Designing a minibinder for a Bacillales transposase family protein

A binder at this site has to satisfy several kinds of chemistry at once. The target offers a strand with backbone groups available for hydrogen bonding, nonpolar side chains that can be covered, and nearby charges of both signs. The problem is to match them all with one 79-residue fold.

Target sequence: MYKQFTTDLVHLPSFELGEIYKMNGVWEIQLIPRQQSFICPLCFQKSVNHARPKERVLKHLFIPTHGLIYVRVPVYRQRCDDCGISWSVEWPGIPQRGKVTNRFKEMVIQECKGNTFQSVSKKTGISPSTITHWFYQE

Starting binder: QPYLRLQFRNGERPYRIYIDADNERAIERIRAFFRRIYRRNRRGRREVARILRDALRRNRDRHARDVVRDFAREFGIRL

Computed backbone of the complex, before any changes:
């Protein structure tokens, strides 16, 4: 089934795929979290949404025939009133800051092993200075 | 509103939590949580120390830093 293949290709196991659509010449994939309720890290009781969920749009894949593929990731902030704390939900493979997934960053670094930083920059839209930083960080 | 920012781990993921530094009930809940971890074993004692040293660097607000120093005083941790 096409959905199962696309899900395997995206390879973000915390999510199911929602709508896949094209906007401004680029593809975006809506991510729907498999886990929709969360627990307080201190008392282990069910937490509540601190605010209405927001979204982040991150680069995730590059496919030569389709170009850059983005993912639209939900941002949940949680609150435990019993403990008086709040926190942001984190997802494996999704960094806390920035506009690329961990997988996309790794793909960029791998591309640089056989290509110039300038050519990778042109293909991926990541600045050469950012690529330099990522590559020598390893 | 002065917030206390703490970072600790649950498994492989860091948790960054925010507490109203004036919320005495929340601060006491955190203290009790640290006390439970601290008394468990040597690894727990090191983990509390790591969290508090990180918290002193992470928090710039004077009130929040005083709360961190109060925690350290209870557990005999030098910051």
């Amino acid at each position: 089934m096409y959905k199962q293949f696309t899900t395997d290709l995206v390879h973000l196991p915390s999510f199911e795929l929602g709508e896949i659509y094209k906007m401004n010449g680029v593809w975006e994939i809506q991510l729907i979290p498999r886990q929709q309720s969360f627990i307080c890290p201190l008392c282990f009781q069910k937490s509540v949404n601190h605010a209405r969920p927001k979204e982040r749009v991150l680069k995730h894949l590059f496919i030569p025939t389709h170009g850059l593929i983005y993912v639209r990731v939900p941002v949940y902030r949680q609150r435990c009133d019993d403990c008086g704390i709040s926190w942001s939900v984190e997802w494996p493979g999704i960094p806390q800051r920035g506009k690329v997934t961990n997988r996309f960053k790794e793909m960029v670094i791998q591309e640089c092993k056989g290509n110039t930083f300038q050519s990778v920059s042109k293909k991926t839209g990541i600045s050469p200075s950012t690529i330099t930083h990522w590559f020598y960080q390893e | 509103q002065p917030y206390l920012r703490l970072q600790f781990r649950n498994g492989e993921r860091p948790y960054r939590i925010y507490i109203d530094a004036d919320n005495e009930r929340a601060i006491e809940r955190i203290r009790a949580f640290f006390r439970r971890i601290y008394r468990r074993n040597r690894r727990g004692r090191r983990e509390v120390a790591r969290i508090l040293r990180d918290a002193l660097r992470r928090n710039r607000d004077r009130h929040a830093r005083d709360v961190v120093r109060d925690f350290a005083r209870e557990f005999g941790i030098r910051l």

The binder's second strand pairs with the target's strand at S86, while its first helix lies against target residues L42, D82 and G84. Each mutant is made from the incumbent, the best design so far, and compared with it. All structures and binding changes here come from computer prediction, with no laboratory measurement.

1. Is Y15F, in the binder's second strand, tolerated without loss of predicted affinity? Prediction: yes, affinity is essentially unchanged. Y15 rests against target P41 and W87, whereas phenylalanine keeps only P41, and binder F8 also loses touch with target L42. The tyrosine hydroxyl appears dispensable, but removing it gains nothing, so the starting design remains the incumbent.

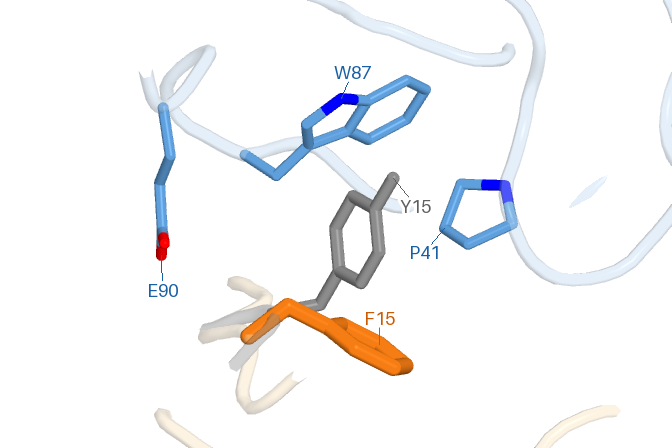
Y15F near target P41, W87 and E90, with the old side chain in gray, the new one in orange and target residues in blue. Only one of the repeated predictions is pictured each time, with dashes for its possible hydrogen bonds; the description keeps to bonds found in a majority of the models.

2. What is the combined effect of Y15H, I17R, R25N and F33Y on binding? Prediction: negative. No reliable bound arrangement emerges. In the incumbent, Y15, I17 and F33 cover the target's nonpolar P41, I85, W87 and L42, while R25 only grazes D82. Making those three side chains more polar plausibly spoils the packing, though no single replacement can be blamed.

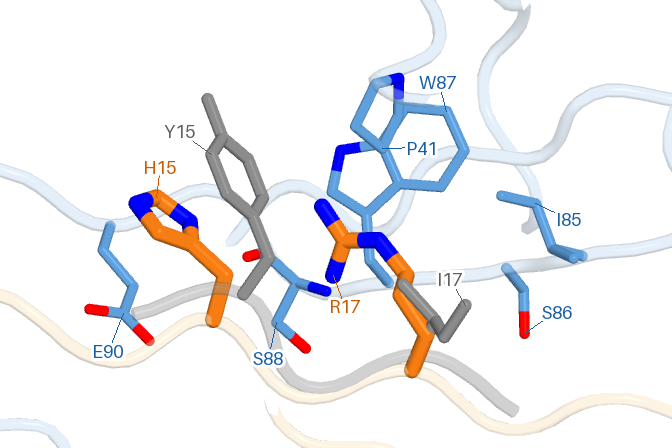
I17R and Y15H, with the mutant laid onto the incumbent's pose, near target P41, I85, W87 and E90.

3. Is the effect of A26V, in the binder's first helix, positive, negative or null? Prediction: negative. A26 sits against target G84, and with valine the binder has no dependable placement. Glycine has no side chain, so the helix can approach the target backbone closely here, probably too closely to admit two more methyl groups.

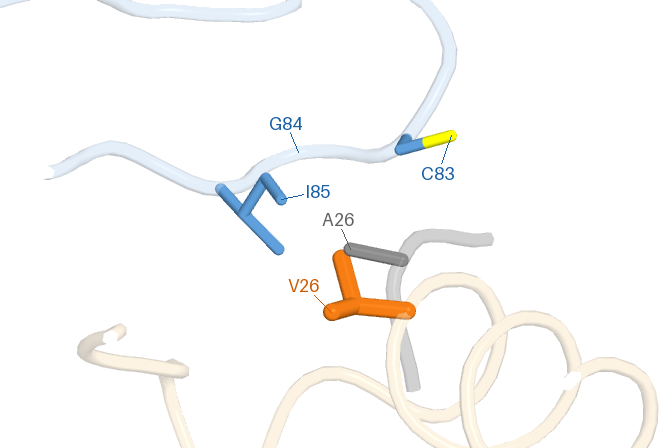
A26V beside target C83, G84 and I85.

4. Are R13K, I17M and F33A together likely to strengthen binding? Prediction: no, they probably weaken it. The incumbent's R13 hydrogen-bonds to the backbone of target E90, I17 lies on I85 and W87, and F33 covers L42. The mutant's position is too uncertain to assign contacts. Losing the phenyl ring is a reasonable suspect, but so is trading a branched strand residue for flexible methionine.

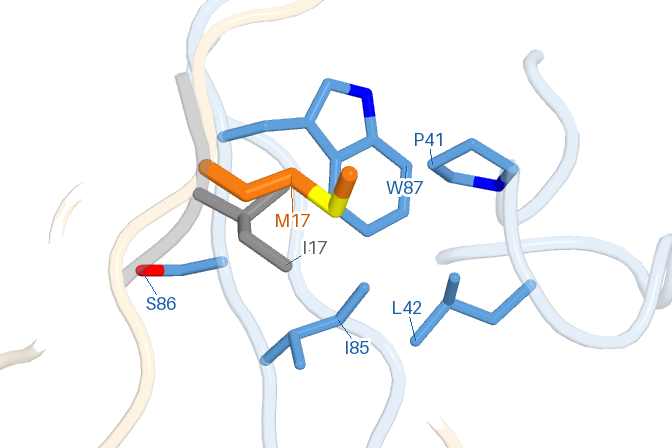
I17M near target P41, L42, I85 and W87.

5. Following N10L, in the binder's first strand, how does the mutant compare with the incumbent? Prediction: it binds far better. Asparagine has no lasting contact with the target, whereas leucine settles against P41, although binder F8 gives up target L42. A nonpolar side chain seems to suit the neighborhood of this proline better than a polar amide does. N10L is carried forward.

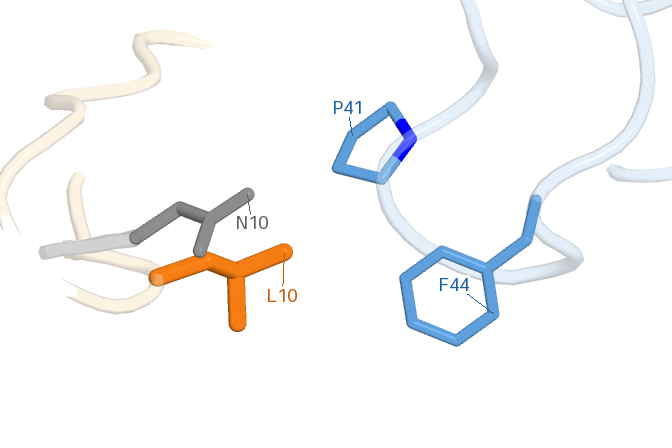
N10L beside target P41 and F44.

6. Should R16D, in the second strand, be considered a gain-of-binding mutant? Prediction: no, it is about neutral. In the new incumbent, R16 forms a salt bridge with target E90. Aspartate puts a like charge there instead, while binder R13 gains a hydrogen bond to target Q35. Either that bond compensates or the salt bridge contributes little. R16 stays.

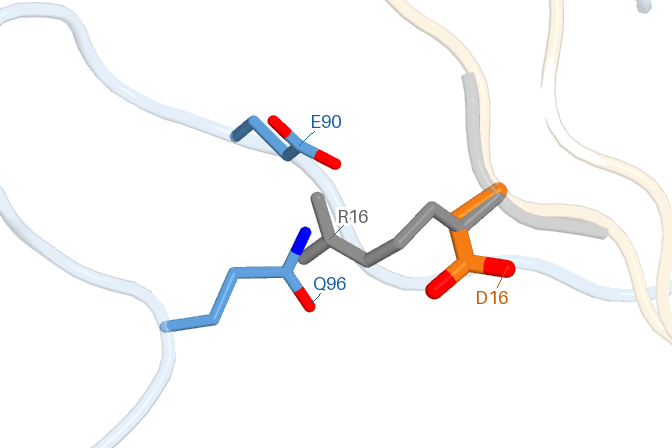
R16D near target E90 and Q96.

7. Are Y18E, A21P, F34L and F71Y tolerated without loss of predicted affinity? Prediction: yes, and affinity even improves. Binder position 18 keeps its backbone hydrogen bond with target S86, and glutamate adds a salt bridge to R77. The other replacements, in a loop and the first and third helices, make no stable target contact before or after. The charge pair is the most visible explanation, though effects on the binder's fold cannot be excluded. All four enter the incumbent.

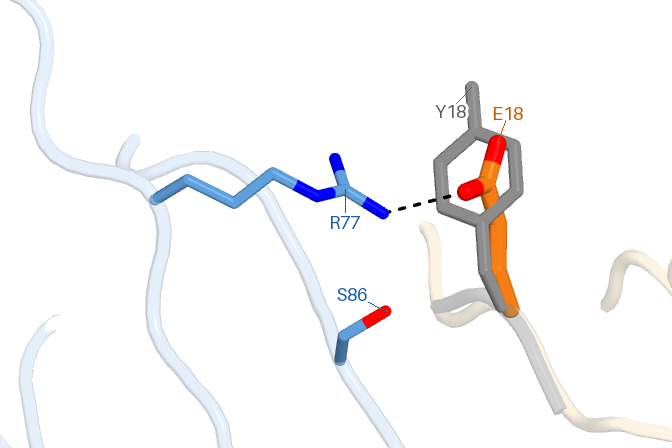
Y18E beside target R77 and S86.

8. What do L10F, R13H, E18R and R29K do to binding? Prediction: negative. R18 retains the strand pairing and lies against target R77, but replaces the salt bridge with two neighboring positive charges, a likely cost. H13 also loses arginine's hydrogen bond to Q35, and position 10 shifts from P41 to F44. K29 touches C83 as arginine does. The incumbent stands.

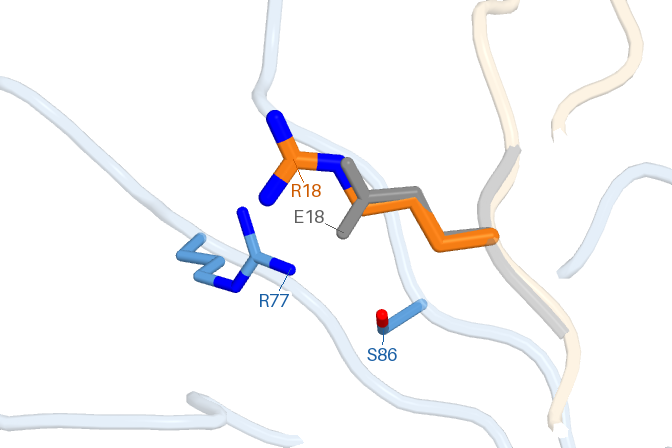
E18R beside target R77 and S86.

9. Is the joint effect of E18Y, R29I, I30L and F33M positive, negative or null? Prediction: strongly negative. Tyrosine leans on target R77 and W87 but cannot form the salt bridge. In the helix, I29 adds L42 to its C83 contact, M33 keeps L42, and L30 loses it. Binder P14 and Y15 also part from target E90 and W87, respectively. The new packing apparently fails to repay these losses, which cannot be weighed separately.

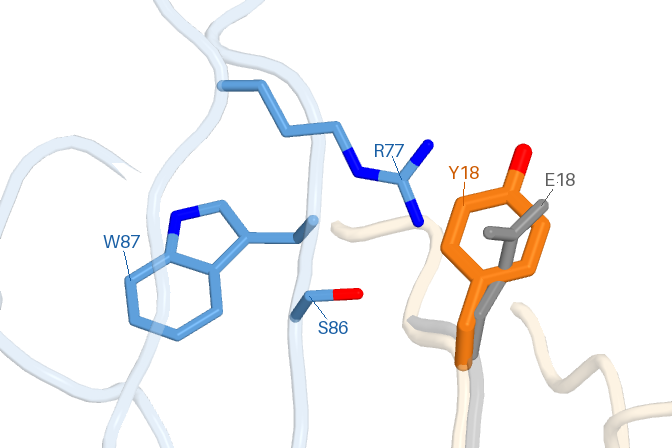
E18Y near target R77, S86 and W87.

10. Are the strand replacements L10A, P14A and I19L likely to strengthen binding? Prediction: no, they are probably neutral. Position 10 loses target P41, while 14 and 19 keep only faint contact with E90 and I85, respectively. Gains elsewhere may compensate: binder R13 bonds to the E90 backbone, and R16 reaches Q96. The earlier benefit of N10L may therefore owe something to removing asparagine as well as to leucine's packing. The incumbent is kept.

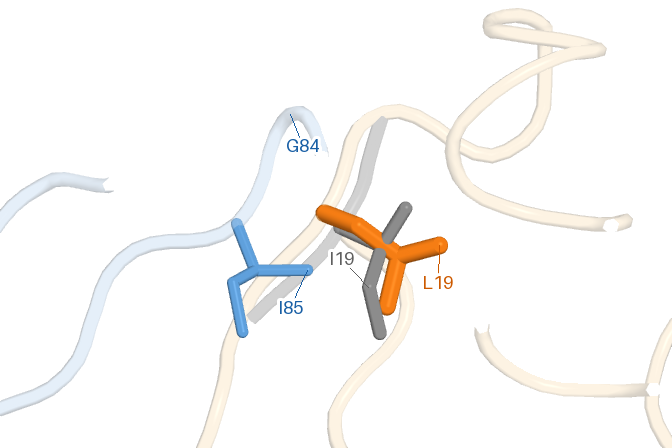
I19L beside target G84 and I85.

11. With R25Y, A26S, R29G and I30A in its first helix, how does the binder compare with the incumbent? Prediction: it binds far worse. Y25 preserves arginine's contacts with target D82, and S26 adds hydrogen bonds to the backbone of C83 and G84. However, G29 abandons C83, and A30 scarcely reaches L42. Lost packing and glycine's tendency to destabilize helices may outweigh the new bonds, and serine's own effect is unresolved.

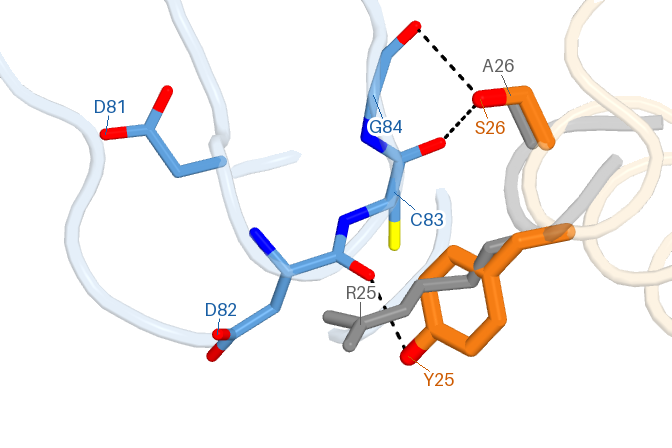
A26S and R25Y near target D81, D82, C83 and G84.

12. Does the combination of R13Y, I17V and I19E count as a gain of binding? Prediction: no, it loses a great deal. The modelled complex becomes unreliable. In the incumbent, R13 bonds to target Q35, and both isoleucines press on I85. Shortening one and putting a charge in place of the other probably undermines this nonpolar cluster, though R13Y may contribute.

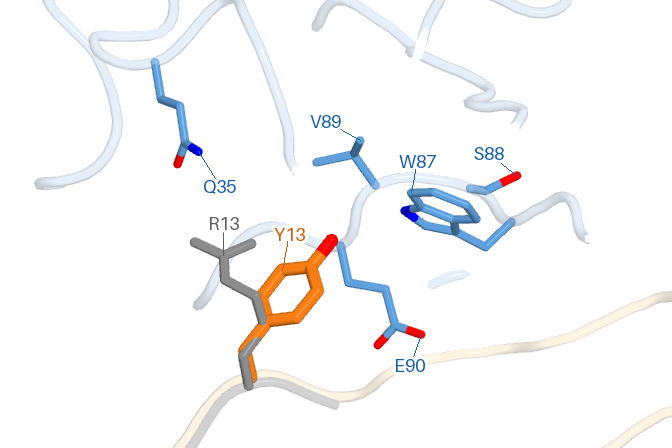
R13Y, with the mutant laid onto the incumbent's pose, near target Q35, W87 and E90.

13. Is A26R tolerated without loss of predicted affinity? Prediction: no, the loss is large. Alanine's snug contact with target G84 gives way to a complex with no well-defined arrangement. Arginine differs from valine in shape and charge, so their shared result points to size as the difficulty.

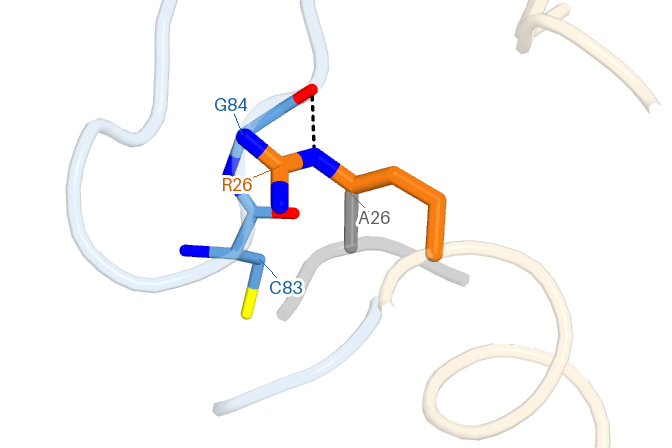
A26R beside target C83 and G84.

14. What verdict describes the effect of R13Y, R16A and R29P on binding? Prediction: negative, and by a wide margin. Y13 loses the hydrogen bond to target Q35, and A16 gives up the E90 salt bridge for glancing contacts. P29 still touches C83, but proline lacks the backbone NH that a helix needs. Since R16D is roughly neutral, helix distortion or the tyrosine is a likelier cause than the missing salt bridge.

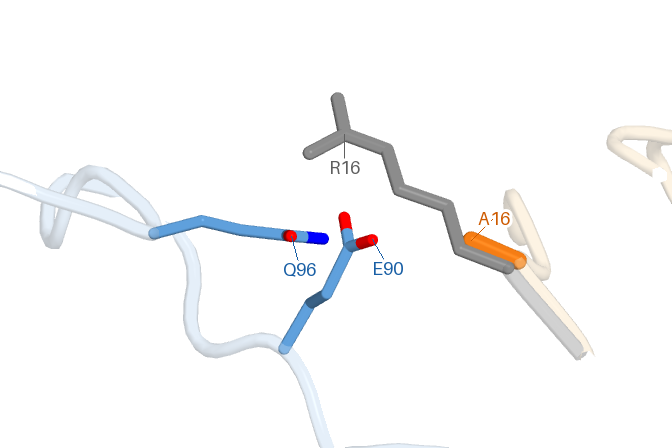
R16A near target E90 and Q96.

15. Do F8H, P14H, I17W and F33I have a positive, negative or null effect? Prediction: strongly negative. The original residues contact target P41, E90, I85 and L42, respectively, and the mutant cannot be placed with confidence. Tryptophan may crowd the paired strands, while histidine at 8 and isoleucine at 33 may cover their nonpolar partners less well. These possibilities remain entangled.

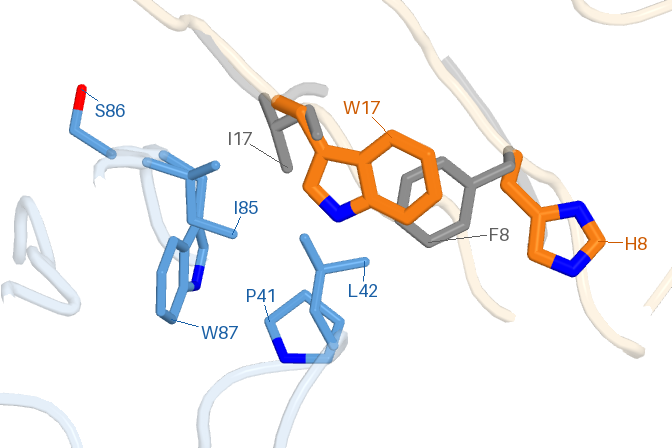
I17W and F8H, with the mutant laid onto the incumbent's pose, near target P41, L42, I85 and W87.

16. Are R13Q, I19M and I30V likely to strengthen binding? Prediction: yes, likely. Position 13 trades a hydrogen bond with target Q35 for one with the E90 backbone, which suits glutamine's amide. M19 maintains the packing on I85, while V30 only brushes L42, which isoleucine contacts fully. These modest shifts do not clearly explain the gain or single out its source. All three are carried forward.

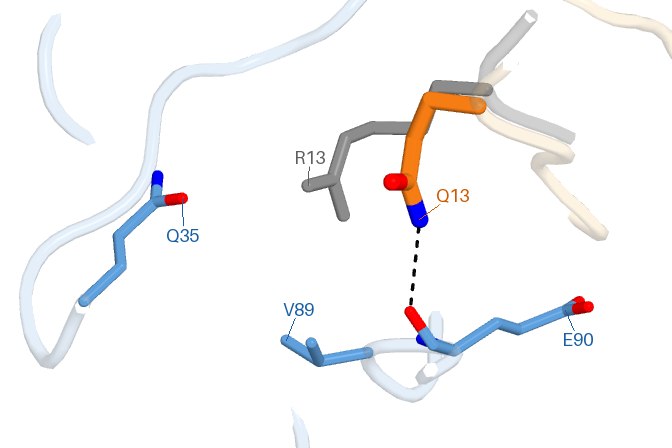
R13Q near target Q35, V89 and E90.

17. Following A26I, how does the binder compare with the incumbent? Prediction: it binds far worse. Isoleucine still lies against target G84, so the contacts alone do not explain the drop. Together with valine and arginine, however, it suggests that extra bulk interferes with the helix's close approach. Alanine stays.

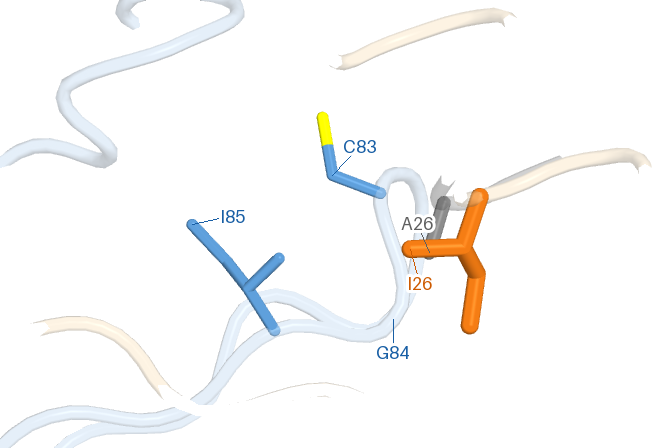
A26I beside target C83, G84 and I85.

The best design overall is mutant 16, which carries N10L, R13Q, Y18E, I19M, A21P, I30V, F34L and F71Y. It is predicted to bind far better than the starting design, with a confidently modelled interface.

Final binder: QPYLRLQFRLGEQPYRIEMDPDNERAIERVRAFLRRIYRRNRRGRREVARILRDALRRNRDRHARDVVRDYAREFGIRL

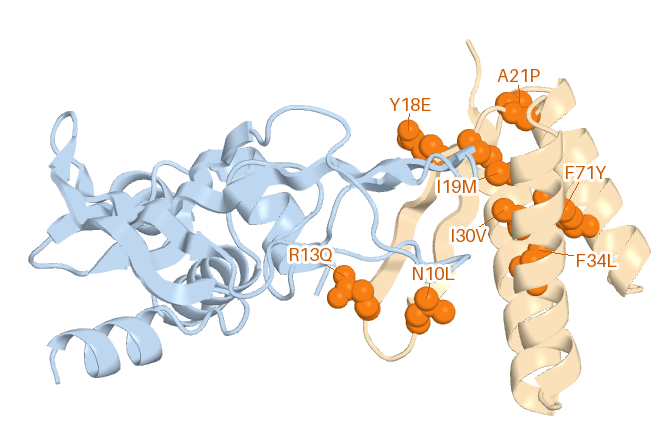
The whole final complex, with the target in pale blue, the binder in pale orange and side chains that differ from the start as orange spheres.

For this target, the predictions favor a binder strand paired with S86 and surrounded by nonpolar packing. Binder F8, L10 and Y15 cover target P41, with Y15 also reaching W87. I17 and M19 cover I85, and F33 covers L42. Leucine in place of asparagine at 10 is the one isolated gain, while position 15 accepts phenylalanine. Every mutant that changes I17 or F33 fares worse, though always with other replacements present.

Among polar contacts, the predictions favor glutamate at binder position 18, facing target R77, and glutamine at 13, bonding to the E90 backbone, although each arrives as part of a group. The salt bridge from binder R16 to E90 appears optional. Along the helix, R25 and R29 engage target D82, and R36 bonds to the L42 backbone.

The clearest constraint is to keep alanine at binder position 26, against target G84, and avoid bulky side chains there. On less direct evidence, the predictions also discourage a positive charge facing R77, charged side chains against I85, and glycine or proline at position 29 in the helix.